# Nanobody design against a copper binding protein

The nanobody covers a mixed surface on the copper binding protein of Candidatus Ishikawaella capsulata: a helical patch, a stretch of strands bearing aromatic and acidic side chains, and neighbouring loops with exposed prolines. All structures and outcomes here are model predictions, plausible but untested by experiment.

Target sequence: MAYLTKEIYLMEVQSAIIVWCTVPDQATAEMLAKETLKEKITTCVTILPHVKSIYLWENNIVTSDELQMLFKGNACHQQELFKLIKKLHPYKLPEIFSILIDSGEAKYLTWLY

Starting nanobody: QVQLQESGGGLVQAGGSLRLSCAASGTDISENSTGWYRQAPGKEREFVATIYTSDIPYYADSVKGRFTISRDNAKNTVYLQMNSLKPEDTAVYYCAVLNPFIRSTRYWGQGTQVTVSS

Folding the sequences together gives this model.
Amino acid sequence: MAYLTKEIYLMEVQSAIIVWCTVPDQATAEMLAKETLKEKITTCVTILPHVKSIYLWENNIVTSDELQMLFKGNACHQQELFKLIKKLHPYKLPEIFSILIDSGEAKYLTWLY
Amino acid sequence: QVQLQESGGGLVQAGGSLRLSCAASGTDISENSTGWYRQAPGKEREFVATIYTSDIPYYADSVKGRFTISRDNAKNTVYLQMNSLKPEDTAVYYCAVLNPFIRSTRYWGQGTQVTVSS
């Protein structure tokens, strides 16, 4: 009973997120990855090369070639991570949002924390 | 209308130095990322260096330690100091300013030739 309650409590305190952010080029992706890792507000940054973003801008369809960044880490750093990415990002309206990781392999999640 | 004018290119012997300038009009380089790219004959345009509005510079591995990007906001001008030049640095060098609204879109200059002889 007590050890089960402790395990449930630990699970509820720790959670992991993925912050999604698109960038215009490899240089920006590497700069953001390095700066956020230096601050220890993210644990692992995955960069997906060569994506296309298709969107409306001032009633015109625009296609942009970009890279997709995934910043993985402890949810407790979310707001600090958003602020740093926005501060350093070269776009005026950058894509920055988070997705909660519902579950994952336990040792991997412990390492992200 | 955004216009970018590169200058400072030329012929230089290996080991020498050049300083490139990119004078901008129609955009404020203090508010927009500015970078340098280069294109050698028969090759694709490649990234050289950029300076972000935070003043953080970033360099391609092939030029790190030899090239320095900087800017003078009062003159609306970005510079590329190129030291320890090698024949493989021979290319047309282009200045580019990132469009802050339309993602991945850049305004480009006309380019300046840099030739490094052995």
């Amino acid at each position: 009973m007590a050890y089960l309650t402790k395990e449930i409590y630990l699970m509820e305190v720790q959670s992991a997120i993925i912050v999604w952010c698109t960038v215009p080029d490899q240089a920006t992706a590497e700069m953001l990855a390095k700066e956020t890792l230096k601050e220890k507000i993210t644990t692992c940054v995955t960069i997906l090369p060569h994506v296309k973003s298709i969107y409306l801008w001032e009633n015109n369809i625009v296609t942009s070639d970009e890279l997709q960044m995934l910043f993985k880490g402890n949810a407790c750093h979310q707001q600090e991570l958003f602020k740093l990415i926005k501060k350093l990002h070269p776009y005026k309206l950058p894509e920055i949002f988070s997705i909660l990781i519902d579950s994952g392999e336990a040792k991997y999640l412990t390492w992200l924390y | 209308q955004v216009q970018l004018q590169e200058s400072g290119g030329g012929l230089v012997q290996a080991g020498g130095s050049l300083r490139l300038s990119c004078a901008a009009s129609g955009t404020d380089i203090s508010e927009n990322s500015t970078g340098w790219y280069r294109q050698a004959p028969g090759k694709e345009r490649e990234f050289v260096a950029t300076i972000y509005t935070s003043d953080i510079p970033y360099y391609a591995d092939s030029v790190k330690g030899r090239f320095t990007i900087s800017r003078d906001n009062a003159k609306n001008t970005v510079y590329l100091q190129m030291n320890s030049l090698k024949p493989e640095d021979t290319a047309v060098y282009y200045c580019a300013v990132l469009n802050p609204f339309i993602r991945s879109t850049r305004y480009w200059g006309q380019g300046t030739q840099v030739t490094v002889s052995s």

Residues are numbered sequentially along each chain, not by an antibody scheme. Initially, the binder's CDR2 loop meets the helices through Tyr52, Ile56 and Tyr58, while framework Phe47 rests on target Ala27. CDR3 spans the loops and strands, pairing its Arg103 with target Glu66 and its Arg106 with target Asp25. Each mutant carries swaps in the binder and is compared with the baseline, the best design so far.

## Glu31Asp and Ile56Phe

Glu31Asp with Ile56Phe is predicted to boost binding. Ile56 lies against only target Glu35, whereas Phe56 also reaches Met31 and Leu88. Asp31, in CDR1, merely grazes target Lys92, and binder Tyr52 and Tyr58 each lose a hydrogen bond. Covering more hydrophobic surface plausibly outweighs those losses, though neither swap is tested alone. Both enter the baseline.

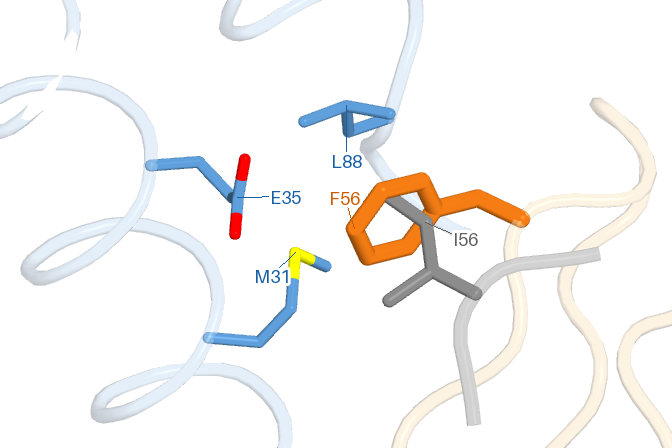
Ile56Phe, with the old side chain gray, the new one orange, and target Met31, Glu35 and Leu88 blue. Dashes in these pictures mark polar contacts in a single prediction; the text follows the consensus of the predictions, so the two can differ.

## Ser54Asn and Phe101Gln

With Ser54Asn and Phe101Gln, the modelled interface deteriorates sharply. Asn54 gains a hydrogen bond to the backbone of target Lys87, but Gln101 only brushes target Trp57 and Lys92, where the phenyl ring sat snugly. The added bond apparently cannot make up for lost nonpolar packing. The baseline stands.

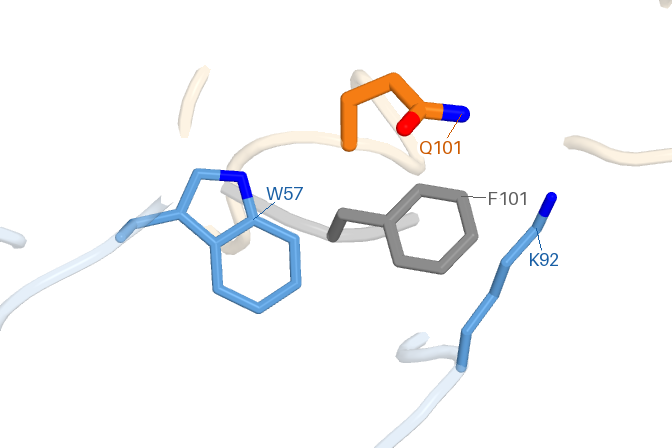
Phe101Gln beside target Trp57 and Lys92.

## Tyr58Phe, Arg103Tyr and Arg106Leu

The mutant carrying Tyr58Phe, Arg103Tyr and Arg106Leu is expected to be a much weaker binder. It cannot be placed reliably, so its contacts are unknown. The swaps remove the groups that bond to target Lys34, Glu66 and Asp25, probably leaving these charges poorly partnered. None is kept.

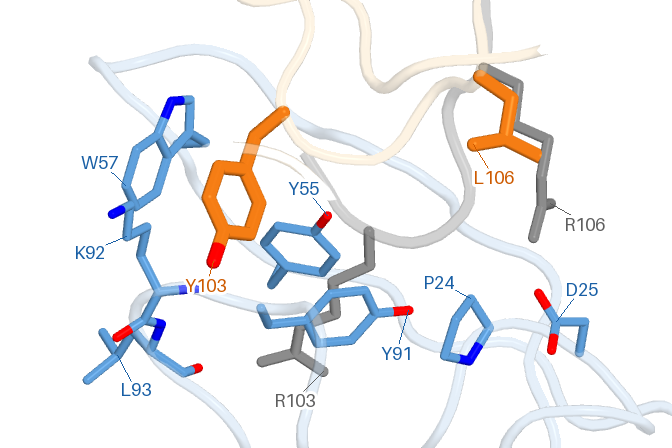
Arg103Tyr and Arg106Leu overlaid on the baseline pose, near target Asp25, Tyr55 and Tyr91.

## Pro100His and Phe101Ala

Pairing Pro100His with Phe101Ala is predicted to diminish binding. His100 bonds to the backbone of target Pro90, replacing proline's backbone bond with Lys92. Alanine seems too short for target Trp57 and Lys92, and makes no lasting contact. Binder Arg103 gains a bond to target Thr22 but loses those to Tyr55 and Ser64. Both swaps are dropped.

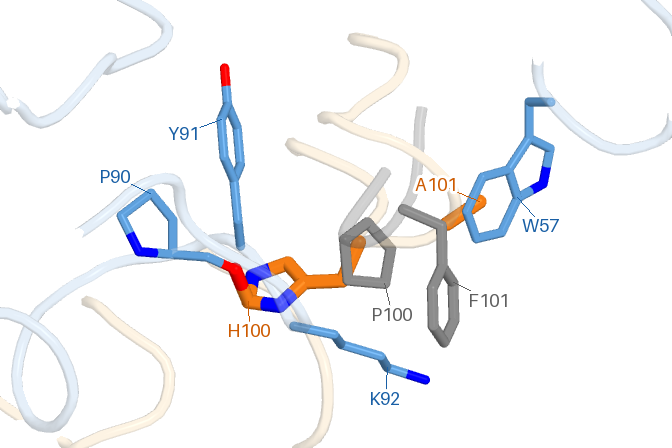
Pro100His and Phe101Ala with target Trp57, Pro90 and Lys92.

## Leu98Asn and Phe101Leu

The modelled interface deteriorates greatly under Leu98Asn and Phe101Leu. Leu98 nestles against target Pro24, Pro90 and Tyr91, while polar Asn98 only skims the prolines. Leu101 retains target Lys92 but loses Trp57. Loosening two hydrophobic contacts at once is the likely cost, and the baseline is unchanged.

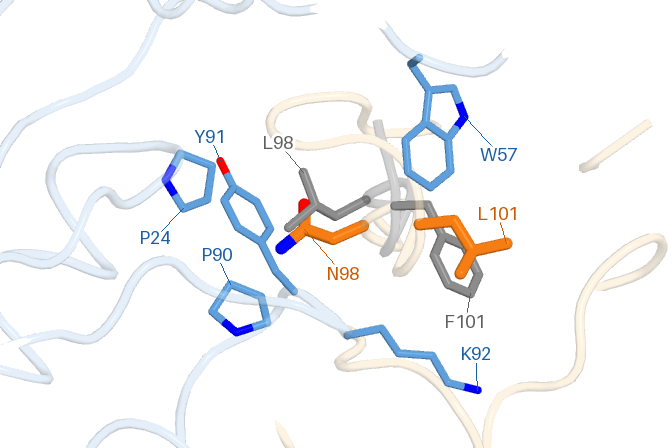
Leu98Asn and Phe101Leu among target Pro24, Trp57, Pro90 and Lys92.

## Ser33Arg, Tyr58Phe and Pro100His

Together, Ser33Arg, Tyr58Phe and Pro100His are predicted to diminish binding severely. No dependable pose emerges to explain why. Arginine may crowd target Pro90, which Ser33 just reaches, and Phe58 lacks the hydroxyl that bonds to target Lys34. The mutant is set aside.

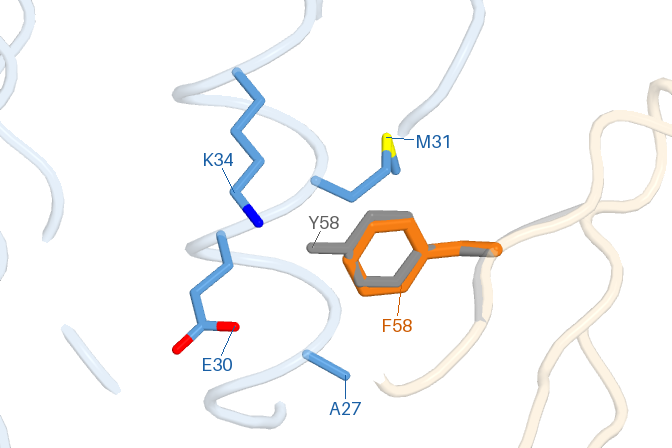
Tyr58Phe overlaid on the baseline pose, beside target Ala27, Glu30, Met31 and Lys34.

## Ile102Phe and Arg103Lys

Ile102Phe and Arg103Lys are expected to give a weaker binder. Phe102 extends isoleucine's contact with target Trp57 to Tyr55 and Leu93. Lys103 preserves the salt bridge to target Glu66 and bonds to Ser53, but the backbone hydrogen bonds with Tyr55 and Ser64 vanish, as do two made by binder Ser104. Positive charge alone may not seat the loop, or the new ring may displace it. Neither swap stays.

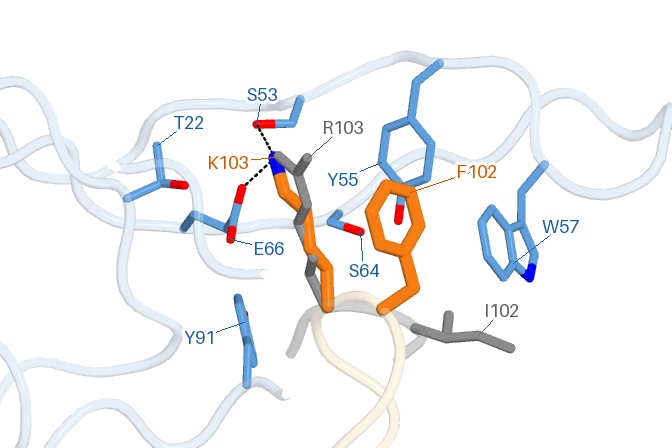
Arg103Lys and Ile102Phe near target Ser53, Tyr55, Trp57 and Glu66.

## Ser54Met and Arg103Glu

Combining Ser54Met and Arg103Glu is predicted to diminish binding drastically. The binder's placement is uncertain, but glutamate would put a negative charge where arginine pairs with target Glu66, making repulsion a reasonable explanation. Methionine's share is unknown, and the baseline holds.

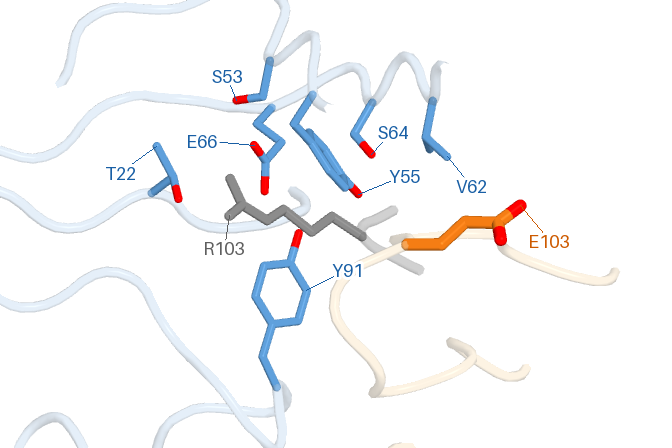
Arg103Glu with target Tyr55, Glu66 and Tyr91.

## Phe101Val and Ile102Glu

Phe101Val with Ile102Glu leaves predicted binding about the same. Valine still sits against target Trp57 and Lys92, suggesting that this contact does not require a ring. Glu102 largely lets go of target Trp57, and binder Arg103 and Ser104 shed some contacts, at no evident cost. The swaps are not carried forward.

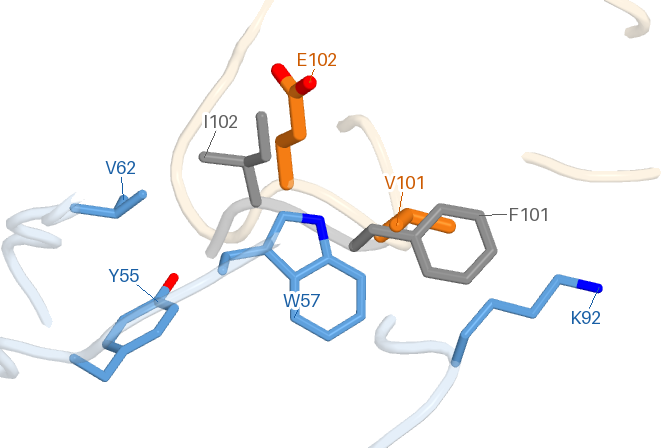
Phe101Val and Ile102Glu beside target Tyr55, Trp57 and Lys92.

## Phe56Trp and Tyr58Phe

With Phe56Trp and Tyr58Phe, the nanobody is expected to be a far weaker binder. Both rings keep their packing partners on the helices, but the hydrogen bond from Tyr58 to target Lys34 disappears. The missing hydroxyl may matter, or tryptophan may fit awkwardly; the contacts hardly explain so large a drop. Both are discarded.

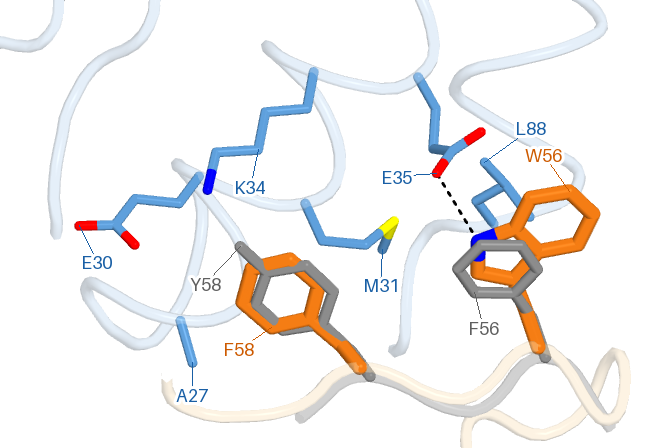
Tyr58Phe and Phe56Trp with target Met31, Lys34, Glu35 and Leu88.

## Phe56Pro and Ser104Asp

After Phe56Pro and Ser104Asp, the modelled interface deteriorates badly, leaving no trustworthy pose. Proline probably cannot cover target Met31 and Leu88 as phenylalanine does. Aspartate would bring negative charge near target Asp65 and Glu66, where serine bonds to the backbone. The baseline remains.

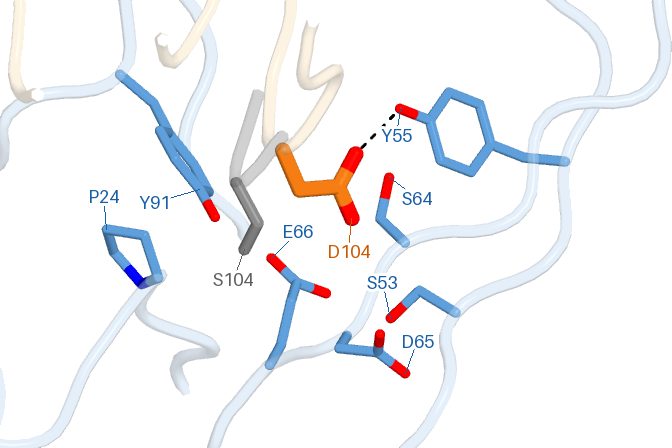
Ser104Asp near target Pro24, Asp65, Glu66 and Tyr91.

## Ser54Ala and Ser104Gly

The Ser54Ala and Ser104Gly mutant is expected to bind about as well as the baseline. Position 54 remains marginal to the interface. Gly104 gives up contacts with target Pro24 and Asp65 but keeps its backbone bond to Tyr91, so the serine side chain appears dispensable. This mutant is not adopted.

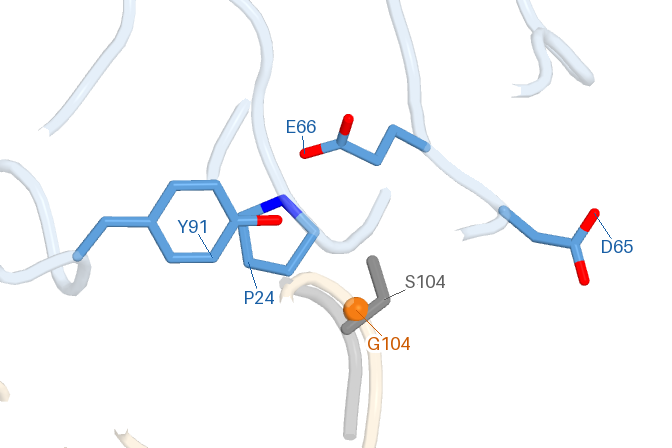
Ser104Gly with target Pro24, Asp65 and Tyr91.

## Leu98Ile, Pro100Lys and Ser104Gly

With Leu98Ile, Pro100Lys and Ser104Gly, the modelled interface improves. Ile98 holds target Pro24 and Pro90 but leaves Tyr91, which binder Lys100 now contacts while preserving the backbone bond to target Lys92. Gly104 again keeps only its backbone bond. Binder Arg103 gains hydrogen bonds to target Thr22 and Ser53 and a salt bridge to Glu95. The swaps may jointly let CDR3 seat its arginine better, and all three join the baseline.

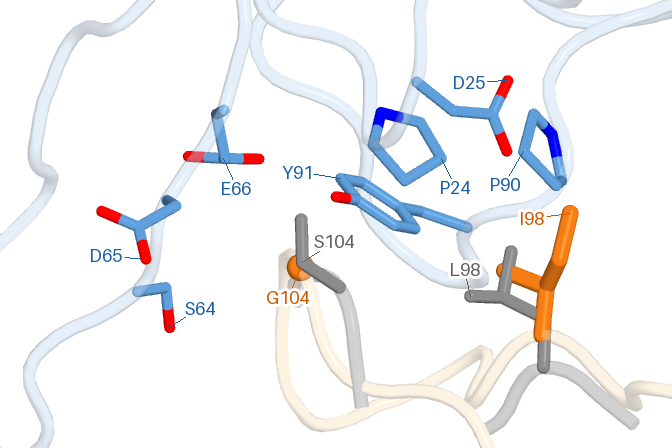
Ser104Gly and Leu98Ile among target Pro24, Glu66, Pro90 and Tyr91.

## Asn99Asp and Arg106His

Asn99Asp plus Arg106His is predicted to boost binding. His106 trades the salt bridge with target Asp25 for a hydrogen bond and lies against both Pro24 and Asp25, so a compact polar ring may suit this loop. Asp99, like asparagine, scarcely meets target Tyr91. Elsewhere, binder Ser54 settles against target Lys87, and binder Lys100 leaves target Tyr91. Both swaps are kept, their separate contributions unresolved.

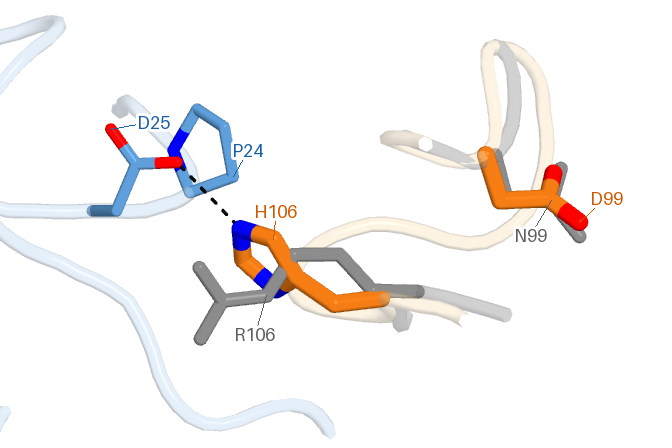
Arg106His and Asn99Asp with target Pro24 and Asp25.

## Tyr58Asp and Arg103His

Tyr58Asp and Arg103His are expected to yield a much weaker binder, whose position the model cannot settle. Asp58 would replace an aromatic ring with a negative charge beside target Glu30. His103, shorter than arginine and mostly neutral, is unlikely to bridge target Glu66 and Glu95. Neither is retained.

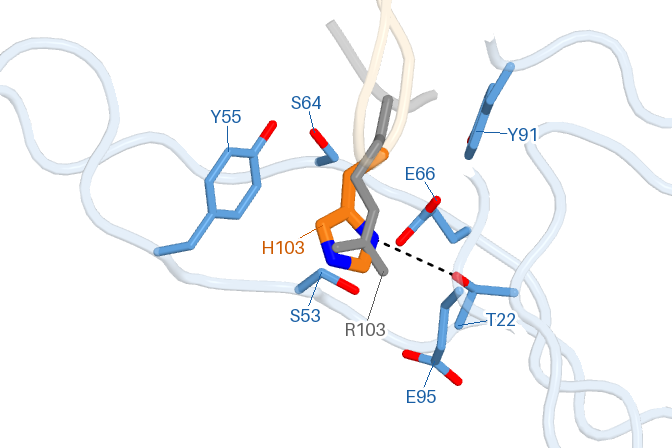
Arg103His near target Tyr55, Glu66, Tyr91 and Glu95.

## Tyr52Lys, Ile98Asn and Gly104Asp

Introducing Tyr52Lys, Ile98Asn and Gly104Asp makes the modelled interface deteriorate steeply. Without a reliable pose, only the old contacts offer clues. Tyr52 bonds to target Thr28 and covers Met31 and Pro90, while Ile98 covers both target prolines. Polar replacements probably suit that surface poorly, and Asp104 again adds charge near acidic residues. The baseline stays.

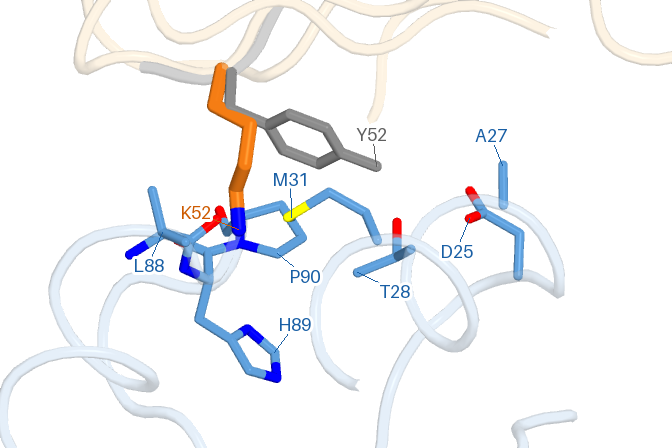
Tyr52Lys overlaid on the baseline pose, near target Thr28, Met31 and Pro90.

## Arg103Ser and Gly104Trp

Arg103Ser with Gly104Trp is predicted to diminish binding greatly. The new contacts are unresolved, but serine cannot form arginine's salt bridges, and tryptophan may be too bulky beside target Asp65 and Tyr91. Both are dropped.

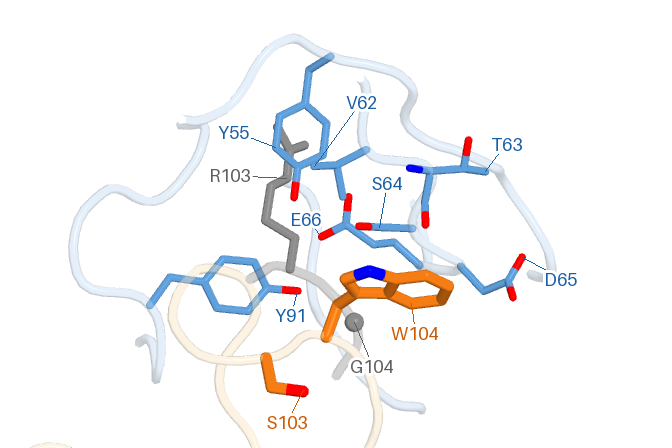
Arg103Ser and Gly104Trp with target Tyr55, Asp65, Glu66 and Tyr91.

## Lys100Gln and Phe101Tyr

Under Lys100Gln and Phe101Tyr, the modelled interface holds steady. Gln100 maintains the backbone bond to target Lys92 and also leans on that residue, suggesting that a charge at 100 is unnecessary. Tyr101 covers target Trp57 and Lys92 as phenylalanine does. The baseline is retained.

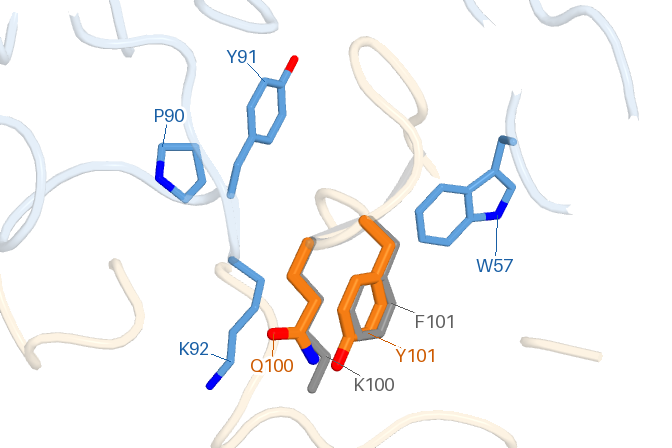
Lys100Gln and Phe101Tyr beside target Trp57 and Lys92.

## The resulting design and what the target wants

The best design carries Glu31Asp, Ile56Phe, Leu98Ile, Asn99Asp, Pro100Lys, Ser104Gly and Arg106His. Its interface is confidently modelled, and it is expected to be a much stronger binder than the starting nanobody.

Final sequence: QVQLQESGGGLVQAGGSLRLSCAASGTDISDNSTGWYRQAPGKEREFVATIYTSDFPYYADSVKGRFTISRDNAKNTVYLQMNSLKPEDTAVYYCAVIDKFIRGTHYWGQGTQVTVSS

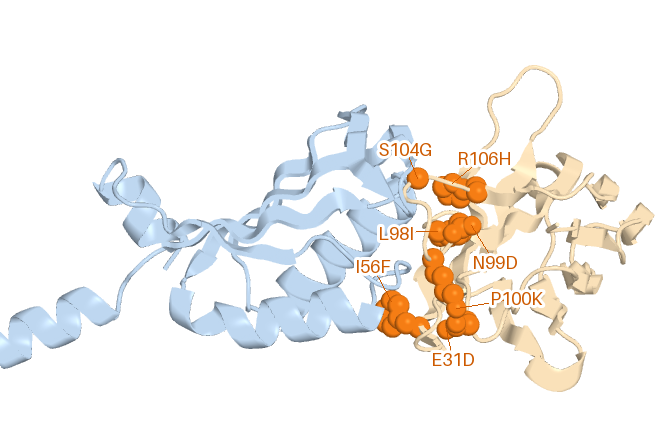
The whole final complex, with the target pale blue, the binder pale orange and the changed side chains as orange spheres.

Every mutant combines swaps, so preferences at single positions are inferences. On the helices, the predictions favor aromatic binder residues: Tyr52 over target Thr28, Phe56 over target Met31 and Leu88, and Tyr58 with its hydroxyl toward target Lys34.

In CDR3 they favor Arg103, which lies against target Tyr55 and Tyr91 and bridges Glu66 and Glu95. Every mutant replacing it fares worse, even with lysine. Around it, they favor a branched hydrophobic residue at 98, a backbone bond from 100 to target Lys92, glycine or serine at 104, and histidine at 106 alongside Asp99. Binder position 101 does best when it reaches target Trp57, as phenylalanine, tyrosine and valine do.

The predictions argue against replacing the binder's CDR2 tyrosines or Arg103, placing polar amides at 98 or 101, adding bulk at 104, and putting acidic side chains at 58, 103 or 104, close to the target's own negative charges.